# Redesigning a minibinder for 2-deoxy-D-gluconate 3-dehydrogenase

The target is 2-deoxy-D-gluconate 3-dehydrogenase.

Target sequence: MVPRRRGKIINFCSLLTFQGGLTVPAYAAAKGALGQLTKALSNEWSSANVQVNGIVPGYIATDMNERLLADPVRLRQISERIPAGRWGAPRDFAGPAVFLASAASQYVCGELLVVDGGWMGR

Starting binder: QSALEEAARQQRRQLRFVRKYLSDDDDDEIKINVGGNVYPVHDDDDDDDDDDASYASARRIAKVVLEAIRRQ

Computed backbone of the complex, before any changes:
Amino acid sequence: MVPRRRGKIINFCSLLTFQGGLTVPAYAAAKGALGQLTKALSNEWSSANVQVNGIVPGYIATDMNERLLADPVRLRQISERIPAGRWGAPRDFAGPAVFLASAASQYVCGELLVVDGGWMGR
Amino acid sequence: QSALEEAARQQRRQLRFVRKYLSDDDDDEIKINVGGNVYPVHDDDDDDDDDDASYASARRIAKVVLEAIRRQ
Repeated sequence: MVPRRRGKIINFCSLLTFQGGLTVPAYAAAKGALGQLTKALSNEWSSANVQVNGIVPGYIATDMNERLLADPVRLRQISERIPAGRWGAPRDFAGPAVFLASAASQYVCGELLVVDGGWMGR
Repeated sequence: QSALEEAARQQRRQLRFVRKYLSDDDDDEIKINVGGNVYPVHDDDDDDDDDDASYASARRIAKVVLEAIRRQ
């Protein structure tokens, strides 16, 4: 039983929490499960004043995406399709994380907040 | 079969993450999970202060997020 306290849990998910993707079924399955865990733990712990939420990043310019960033054709294809007109950077996720970690989000429970420059809503 | 083995590894990583949430030893009020690594953020002394204290907590969260994402 989770003790009655205040707590904030923020899971970094993926576009593949919602979408199956190509060539990475294991990753997609794991990220889908994380989305469900976020909701399930929120259901179990919200009454104990523990908020469990997730952030769903889009394409971020990181070492993980190095192969995509090094392919000029793929880079252009992806960049042109992001409504914000750019890839995400690590700092784009600080504000969303601060919001989900703060008292401003006390009624936000089990939410998967998409921070993707508009990619998924297209 | 390699894809199934990778899925099992990622599932085990996520289950280890859930067990960390259930630990009775953990007093941290904020936990941020990036890529299966859990980053605690202590929020103990600054909550009772004015806007400056709230700003300090926000800076700590931002720092943790920046470092965690750069490691990915």

All structures and binding outcomes described here are computed predictions, and none has been measured.

## 1. What does E6W+Q14V do?

The predicted effect is negative, so the starting design remains the baseline. In the binder's first helix, Glu6 rests against target Ala26, and Gln14 against target Leu34. The variant has no reliable placement. Tryptophan may be too bulky, or β-branched valine may unsettle the helix.

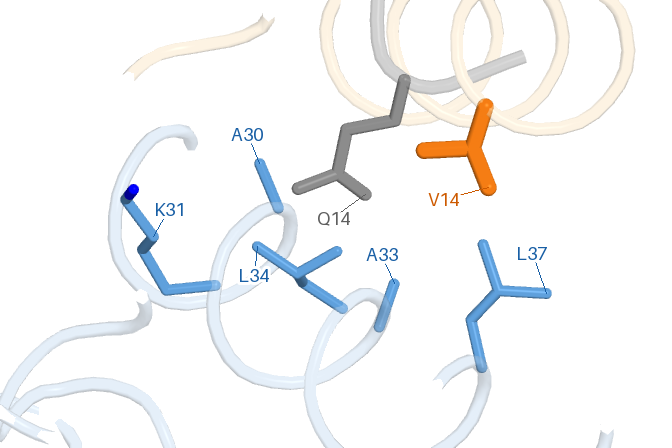
Q14V is shown near target Ala30, Leu34 and Leu37, with the old side chain gray, the new one orange and target residues blue. Throughout, dashed lines are the polar contacts of just the one model drawn; the text counts only contacts that most of the models share.

## 2. How does V34L+D47S fare?

This round has a negative predicted effect and is dropped. Binder Val34, on the strand that pairs with the target, touches target Phe12, while binder Asp47 has no lasting contact. Leucine may fit less neatly beside the ring, though the variant's position is too uncertain to tell.

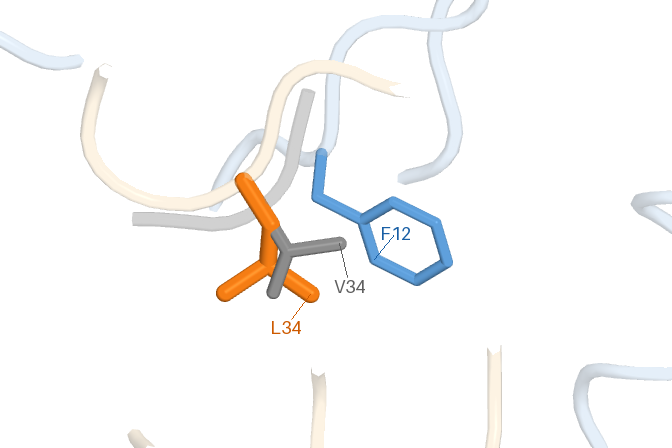
V34L is shown beside target Phe12.

## 3. What comes of Q10R+I32T?

The predicted effect is strongly negative, and the baseline stays. Binder Gln10 meets target Ala30, and binder Ile32 lies against target Ile10 and Phe12. No dependable complex emerges. Threonine would bring a hydroxyl to a nonpolar patch and arginine a charge beside alanine; either could be responsible.

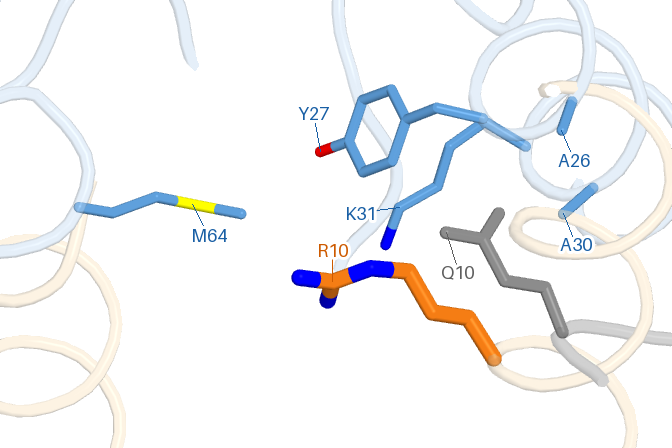
Q10R is overlaid on the earlier design's pose, near target Ala26, Tyr27 and Ala30.

## 4. What happens with D27P+D43R?

The predicted effect is positive, and this becomes the baseline. Neither binder loop aspartate holds a steady contact, nor does the new Pro27. Arg43, however, hydrogen-bonds to the backbone of target Arg6, despite their like charges.

Target Arg6 also gains a hydrogen bond from its backbone to binder Asp28, and its salt bridge moves from binder Glu29 to Asp48. This network may help, as may a loop stiffened by proline.

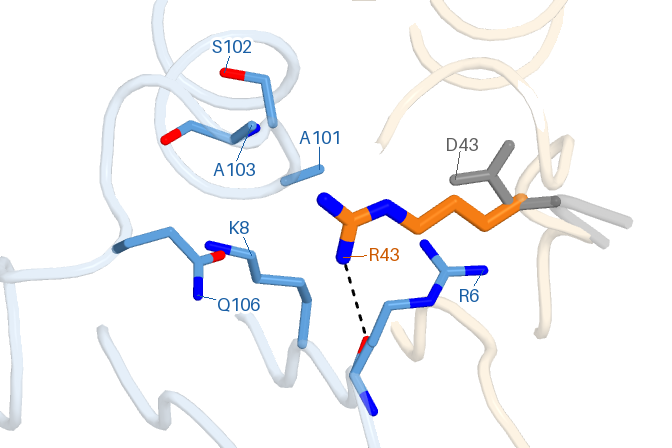
D43R is shown with target Arg6, Lys8 and Ala101.

## 5. Where does I32F+N33T lead?

It leads to a negative predicted effect, so neither change is kept. Binder Phe32 retains target Ile10 but trades Phe12 for Ala97. Binder Thr33 preserves the hydrogen bonds to target Ile10, Asn11 and Phe12, yet loses asparagine's close fit against Asn11. With the strand still paired, poorer side-chain packing is a plausible cause, although contacts also shift elsewhere.

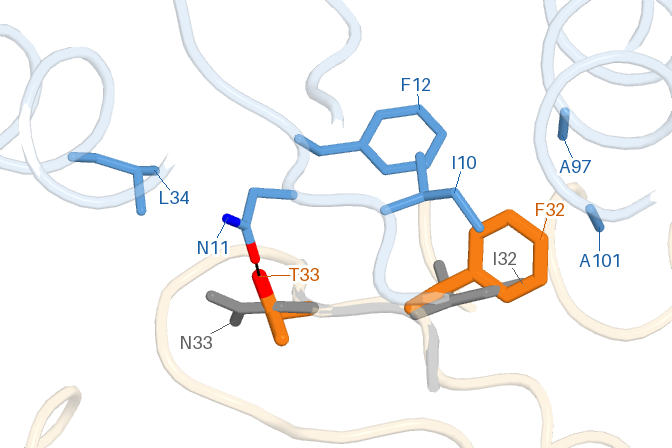
I32F+N33T is shown with target Ile10, Asn11, Phe12 and Ala97.

## 6. What is the effect of D45G+D48E?

The predicted effect is neutral, leaving the baseline in place. In the binder's loop, Gly45 gives up a faint contact with target Arg6, and Glu48 only grazes that arginine where Asp48 forms a salt bridge. The bridge therefore seems dispensable.

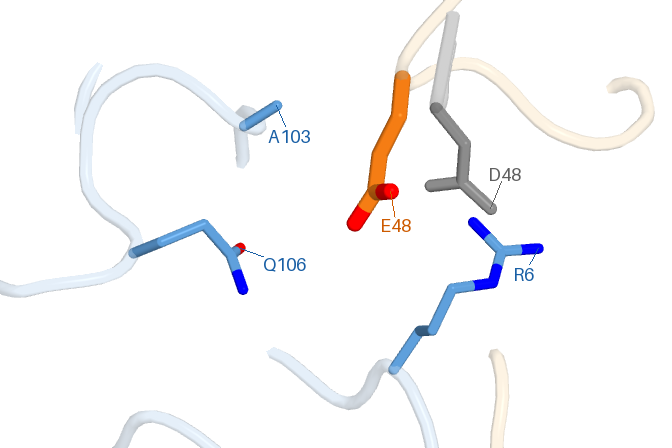
D48E is shown near target Arg6, Ala103 and Gln106.

## 7. How does the design respond to D28S+I61L?

The predicted effect is negative, and both changes are set aside. Binder Asp28 touches target Arg5 and hydrogen-bonds to the Arg6 backbone. Ile61, in the binder's second helix, sits against target Ala97 and Val98. The variant cannot be placed reliably; serine's shorter reach or leucine's different branching might explain it.

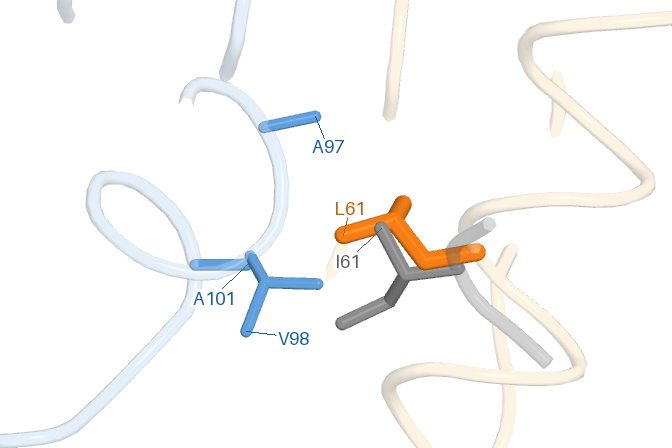
I61L is shown with target Ala97, Val98 and Ala101.

## 8. What follows from E6L+D26N+K31N+I32Y?

A strongly negative predicted effect follows, and the baseline holds. There, binder Glu6 touches target Ala26, and binder Asp26 forms a salt bridge with target Arg5. On the binder's strand, Lys31 pairs through its backbone with target Lys8 and Ile10, while Ile32 contacts target Ile10 and Phe12.

The variant has no trustworthy pose. A bulky tyrosine and an asparagine, which generally favors strands less, could disturb the pairing, but no change is isolated.

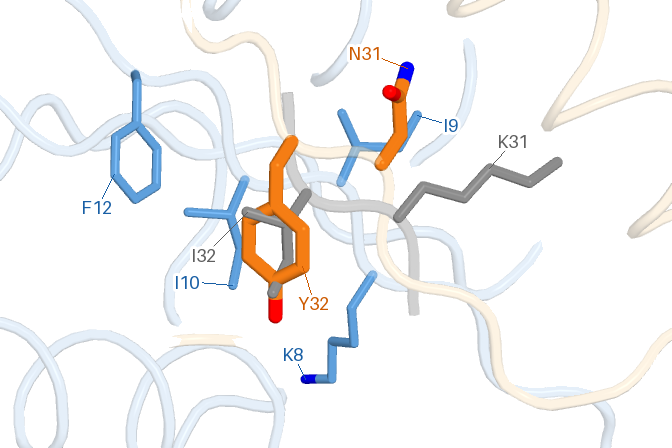
K31N+I32Y is shown along target Lys8, Ile9, Ile10 and Phe12.

## 9. What does I30V+Q72I do?

The round is predicted to be neutral and is not carried forward. Binder Val30 keeps isoleucine's contacts with target Lys8 and Ala101, suggesting that a smaller nonpolar group suffices. At the binder's tip, Ile72 settles against target Ile60, replacing a faint contact with target Met64 without a net benefit.

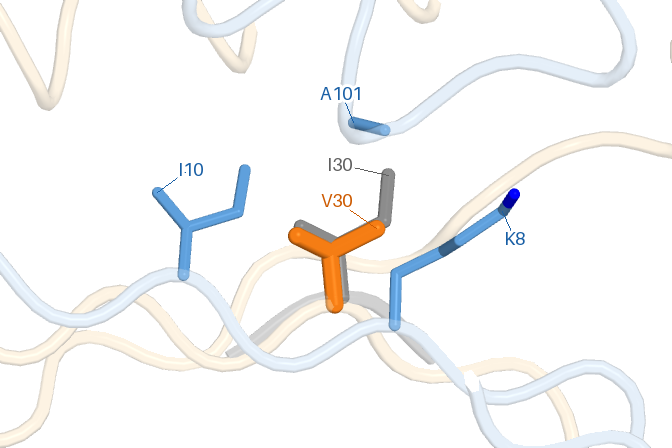
I30V is shown with target Lys8, Ile10 and Ala101.

## 10. How does I30E+D47E turn out?

Its predicted effect is strongly negative, so it is discarded. Binder Ile30 nestles against target Lys8 and Ala101, whereas binder Asp47 has no steady partner. No reliable pose remains. Although glutamate could in principle pair with lysine, partly burying a charge at position 30 is the likelier problem, consistent with valine being tolerated there.

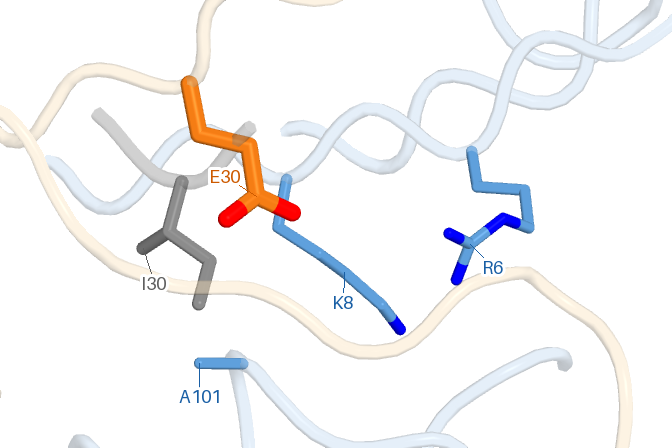
I30E is overlaid on the earlier design's pose, near target Arg6, Lys8 and Ala101.

## 11. What happens with V65L+Q72M?

The predicted effect is negative, and the baseline is unchanged. Binder Val65 fits against target Phe12 and Phe93, while binder Gln72 only brushes target Met64. The variant's placement is uncertain, but the larger leucine may crowd those rings.

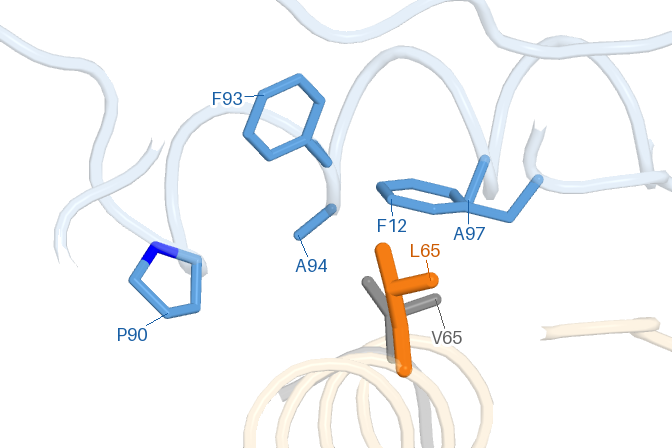
V65L is shown among target Phe12, Pro90, Phe93, Ala94 and Ala97.

## 12. What comes of I32M+R43W?

The pair is dropped for a strongly negative predicted effect. It replaces the binder isoleucine lying against target Ile10 and Phe12, and the arginine bonded to the backbone of target Arg6, leaving no convincing complex. Threonine, phenylalanine, tyrosine and methionine at position 32 all accompany losses. That suggests isoleucine's shape matters, though none is tried alone.

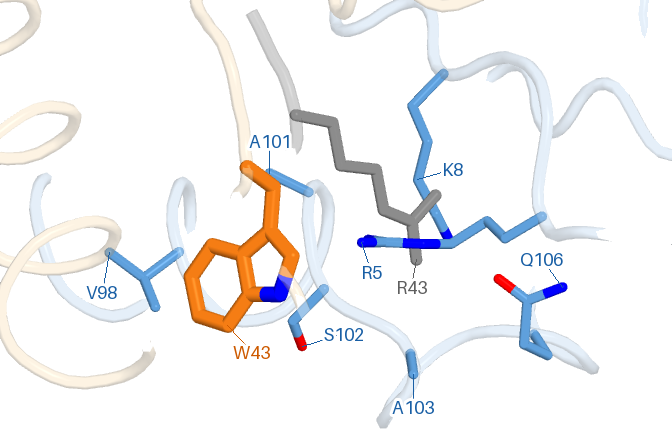
R43W is shown near target Arg5, Lys8 and Ala101.

## 13. How does Y21H+E29Y+N33L+V34A fare?

Here the predicted effect is negative, and nothing is kept. In the baseline binder, Tyr21 contacts target Ile9 and Trp45, and Glu29 skims target Gly7 and Lys8. Binder Asn33 pairs with the target strand and hydrogen-bonds to its Asn11, while binder Val34 meets target Phe12.

The variant lacks a dependable pose. Leucine cannot make side-chain hydrogen bonds, and histidine and alanine offer less nonpolar surface, so several causes are possible.

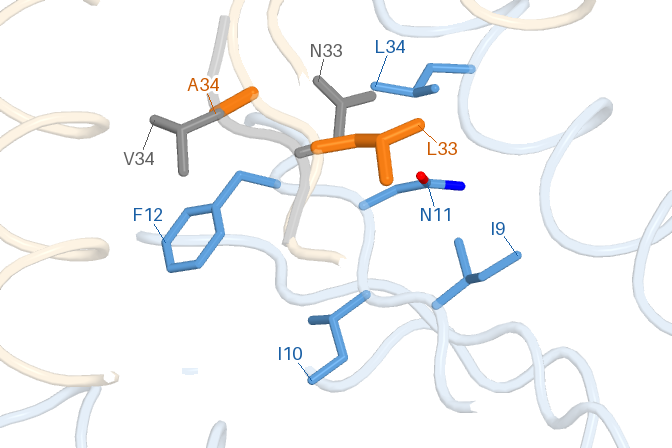
N33L+V34A is shown with target Ile10, Asn11 and Phe12.

## 14. What is the effect of F17W+D26S?

Essentially no change is predicted, so the baseline stays. Binder Trp17 just reaches target Asn11, where Phe17 has no steady contact. Binder Ser26 loses aspartate's salt bridge to target Arg5, hinting that this bridge is not essential either.

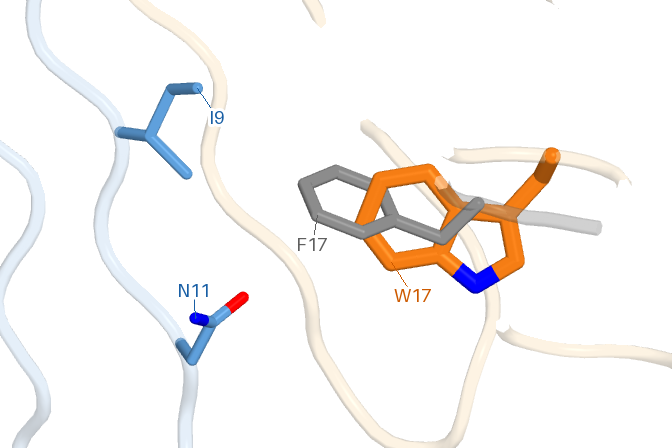
F17W is shown near target Ile9 and Asn11.

## 15. Where does D51P+L66V lead?

The predicted effect is positive, and both changes join the baseline. Binder Pro51 lightly touches target Ala104, where Asp51 has no lasting contact. Binder Val66 keeps leucine's contacts with target Pro90 and Arg91, while its neighbor Val65 loses target Phe12. These contacts do not explain the gain; proline may steady the aspartate-rich loop.

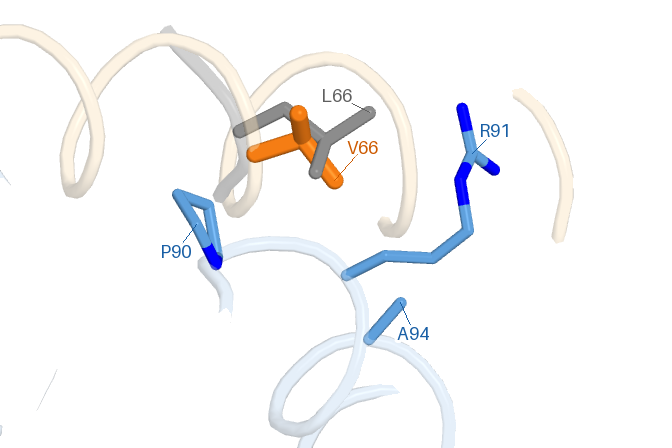
L66V is shown with target Pro90, Arg91 and Ala94.

## 16. What does E6D+A7G do?

The predicted effect is neutral, and neither change is adopted. The binder's shorter Asp6 lets go of target Ala26, and Gly7, like the alanine it replaces, has no steady contact. The Ala26 contact may matter little, or gains elsewhere, including binder Val65 returning to target Phe12, may offset its loss.

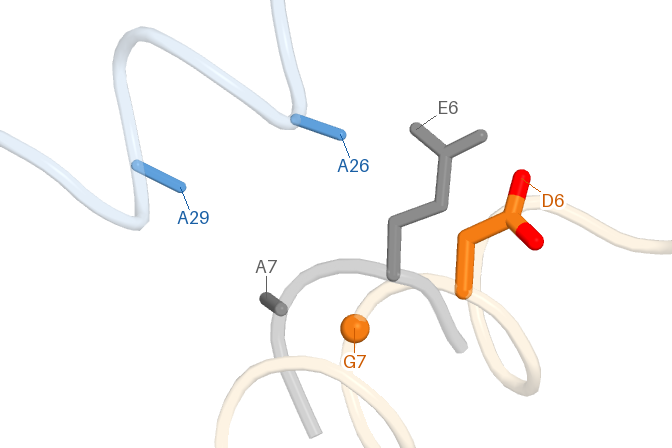
E6D+A7G is shown near target Ala26 and Ala29.

## 17. How does L15E+E29D+K31L+D52I turn out?

A strongly positive predicted effect makes this the new baseline. Binder Glu15 lies against target Trp45, where Leu15 has no steady partner. Binder Asp29 turns a glancing contact into a backbone hydrogen bond with target Lys8. Binder Leu31 keeps lysine's backbone pairing and adds nonpolar contact with target Ile9, while position 52 still makes no lasting contact.

The pose also shifts. Binder Ala3, Gln11 and Gln14 gain target Ala29, Leu37 and Ile9, respectively, as binder Tyr21 leaves target Ile9 and Trp45. Better strand pairing and a reseated helix may both contribute, but no single change can take the credit.

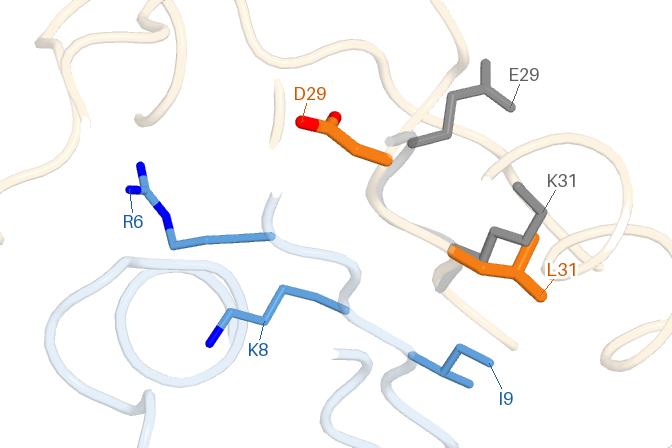
E29D+K31L is shown with target Arg6, Lys8 and Ile9.

## Which design comes out best?

The round 17 design does, carrying D27P+D43R, D51P+L66V and L15E+E29D+K31L+D52I. It is predicted to be far better than the start, with a confidently modelled interface.

Final binder: QSALEEAARQQRRQERFVRKYLSDDDPDDILINVGGNVYPVHRDDDDDDDPIASYASARRIAKVVVEAIRRQ

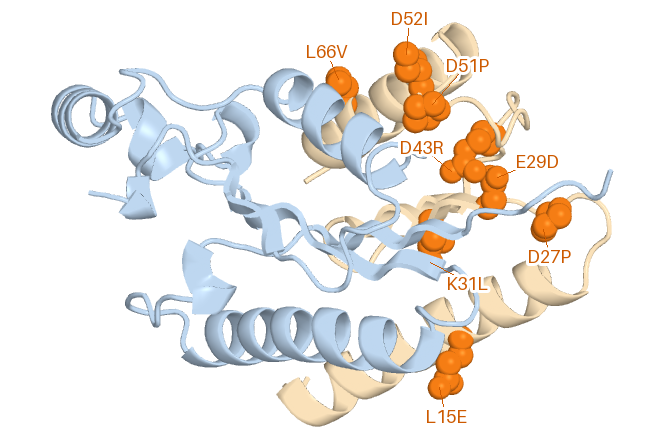
The final complex shows the target in pale blue and the binder in pale orange, with side chains that differ from the start as orange spheres.

## What does this target want from a binder?

The predictions favor a binder strand whose backbone pairs with target Lys8, Ile10 and Phe12. Its preferred side chains are isoleucine or valine at 30, leucine at 31, isoleucine at 32 and valine at 34, with Asn33 hydrogen-bonding to target Asn11.

Both binder helices support that strand in the model. Gln14, Glu15, Phe17 and Val18 of the first cover target Ile9 and Trp45, while its Tyr21 bonds to the target backbone from Arg5 to Gly7. The second presents branched, nonpolar Ile61, Val65, Val66 and Ile69 to the patch around target Phe12, Pro90, Phe93 and Val98.

In the binder's loops, the favored design has Arg43 reaching the target backbone and prolines at 27 and 51, whereas individual salt bridges appear optional. Although every round combines changes, the predictions argue against a charge at binder position 30, replacing Ile32, resizing Val34, or putting leucine at 61 or 65.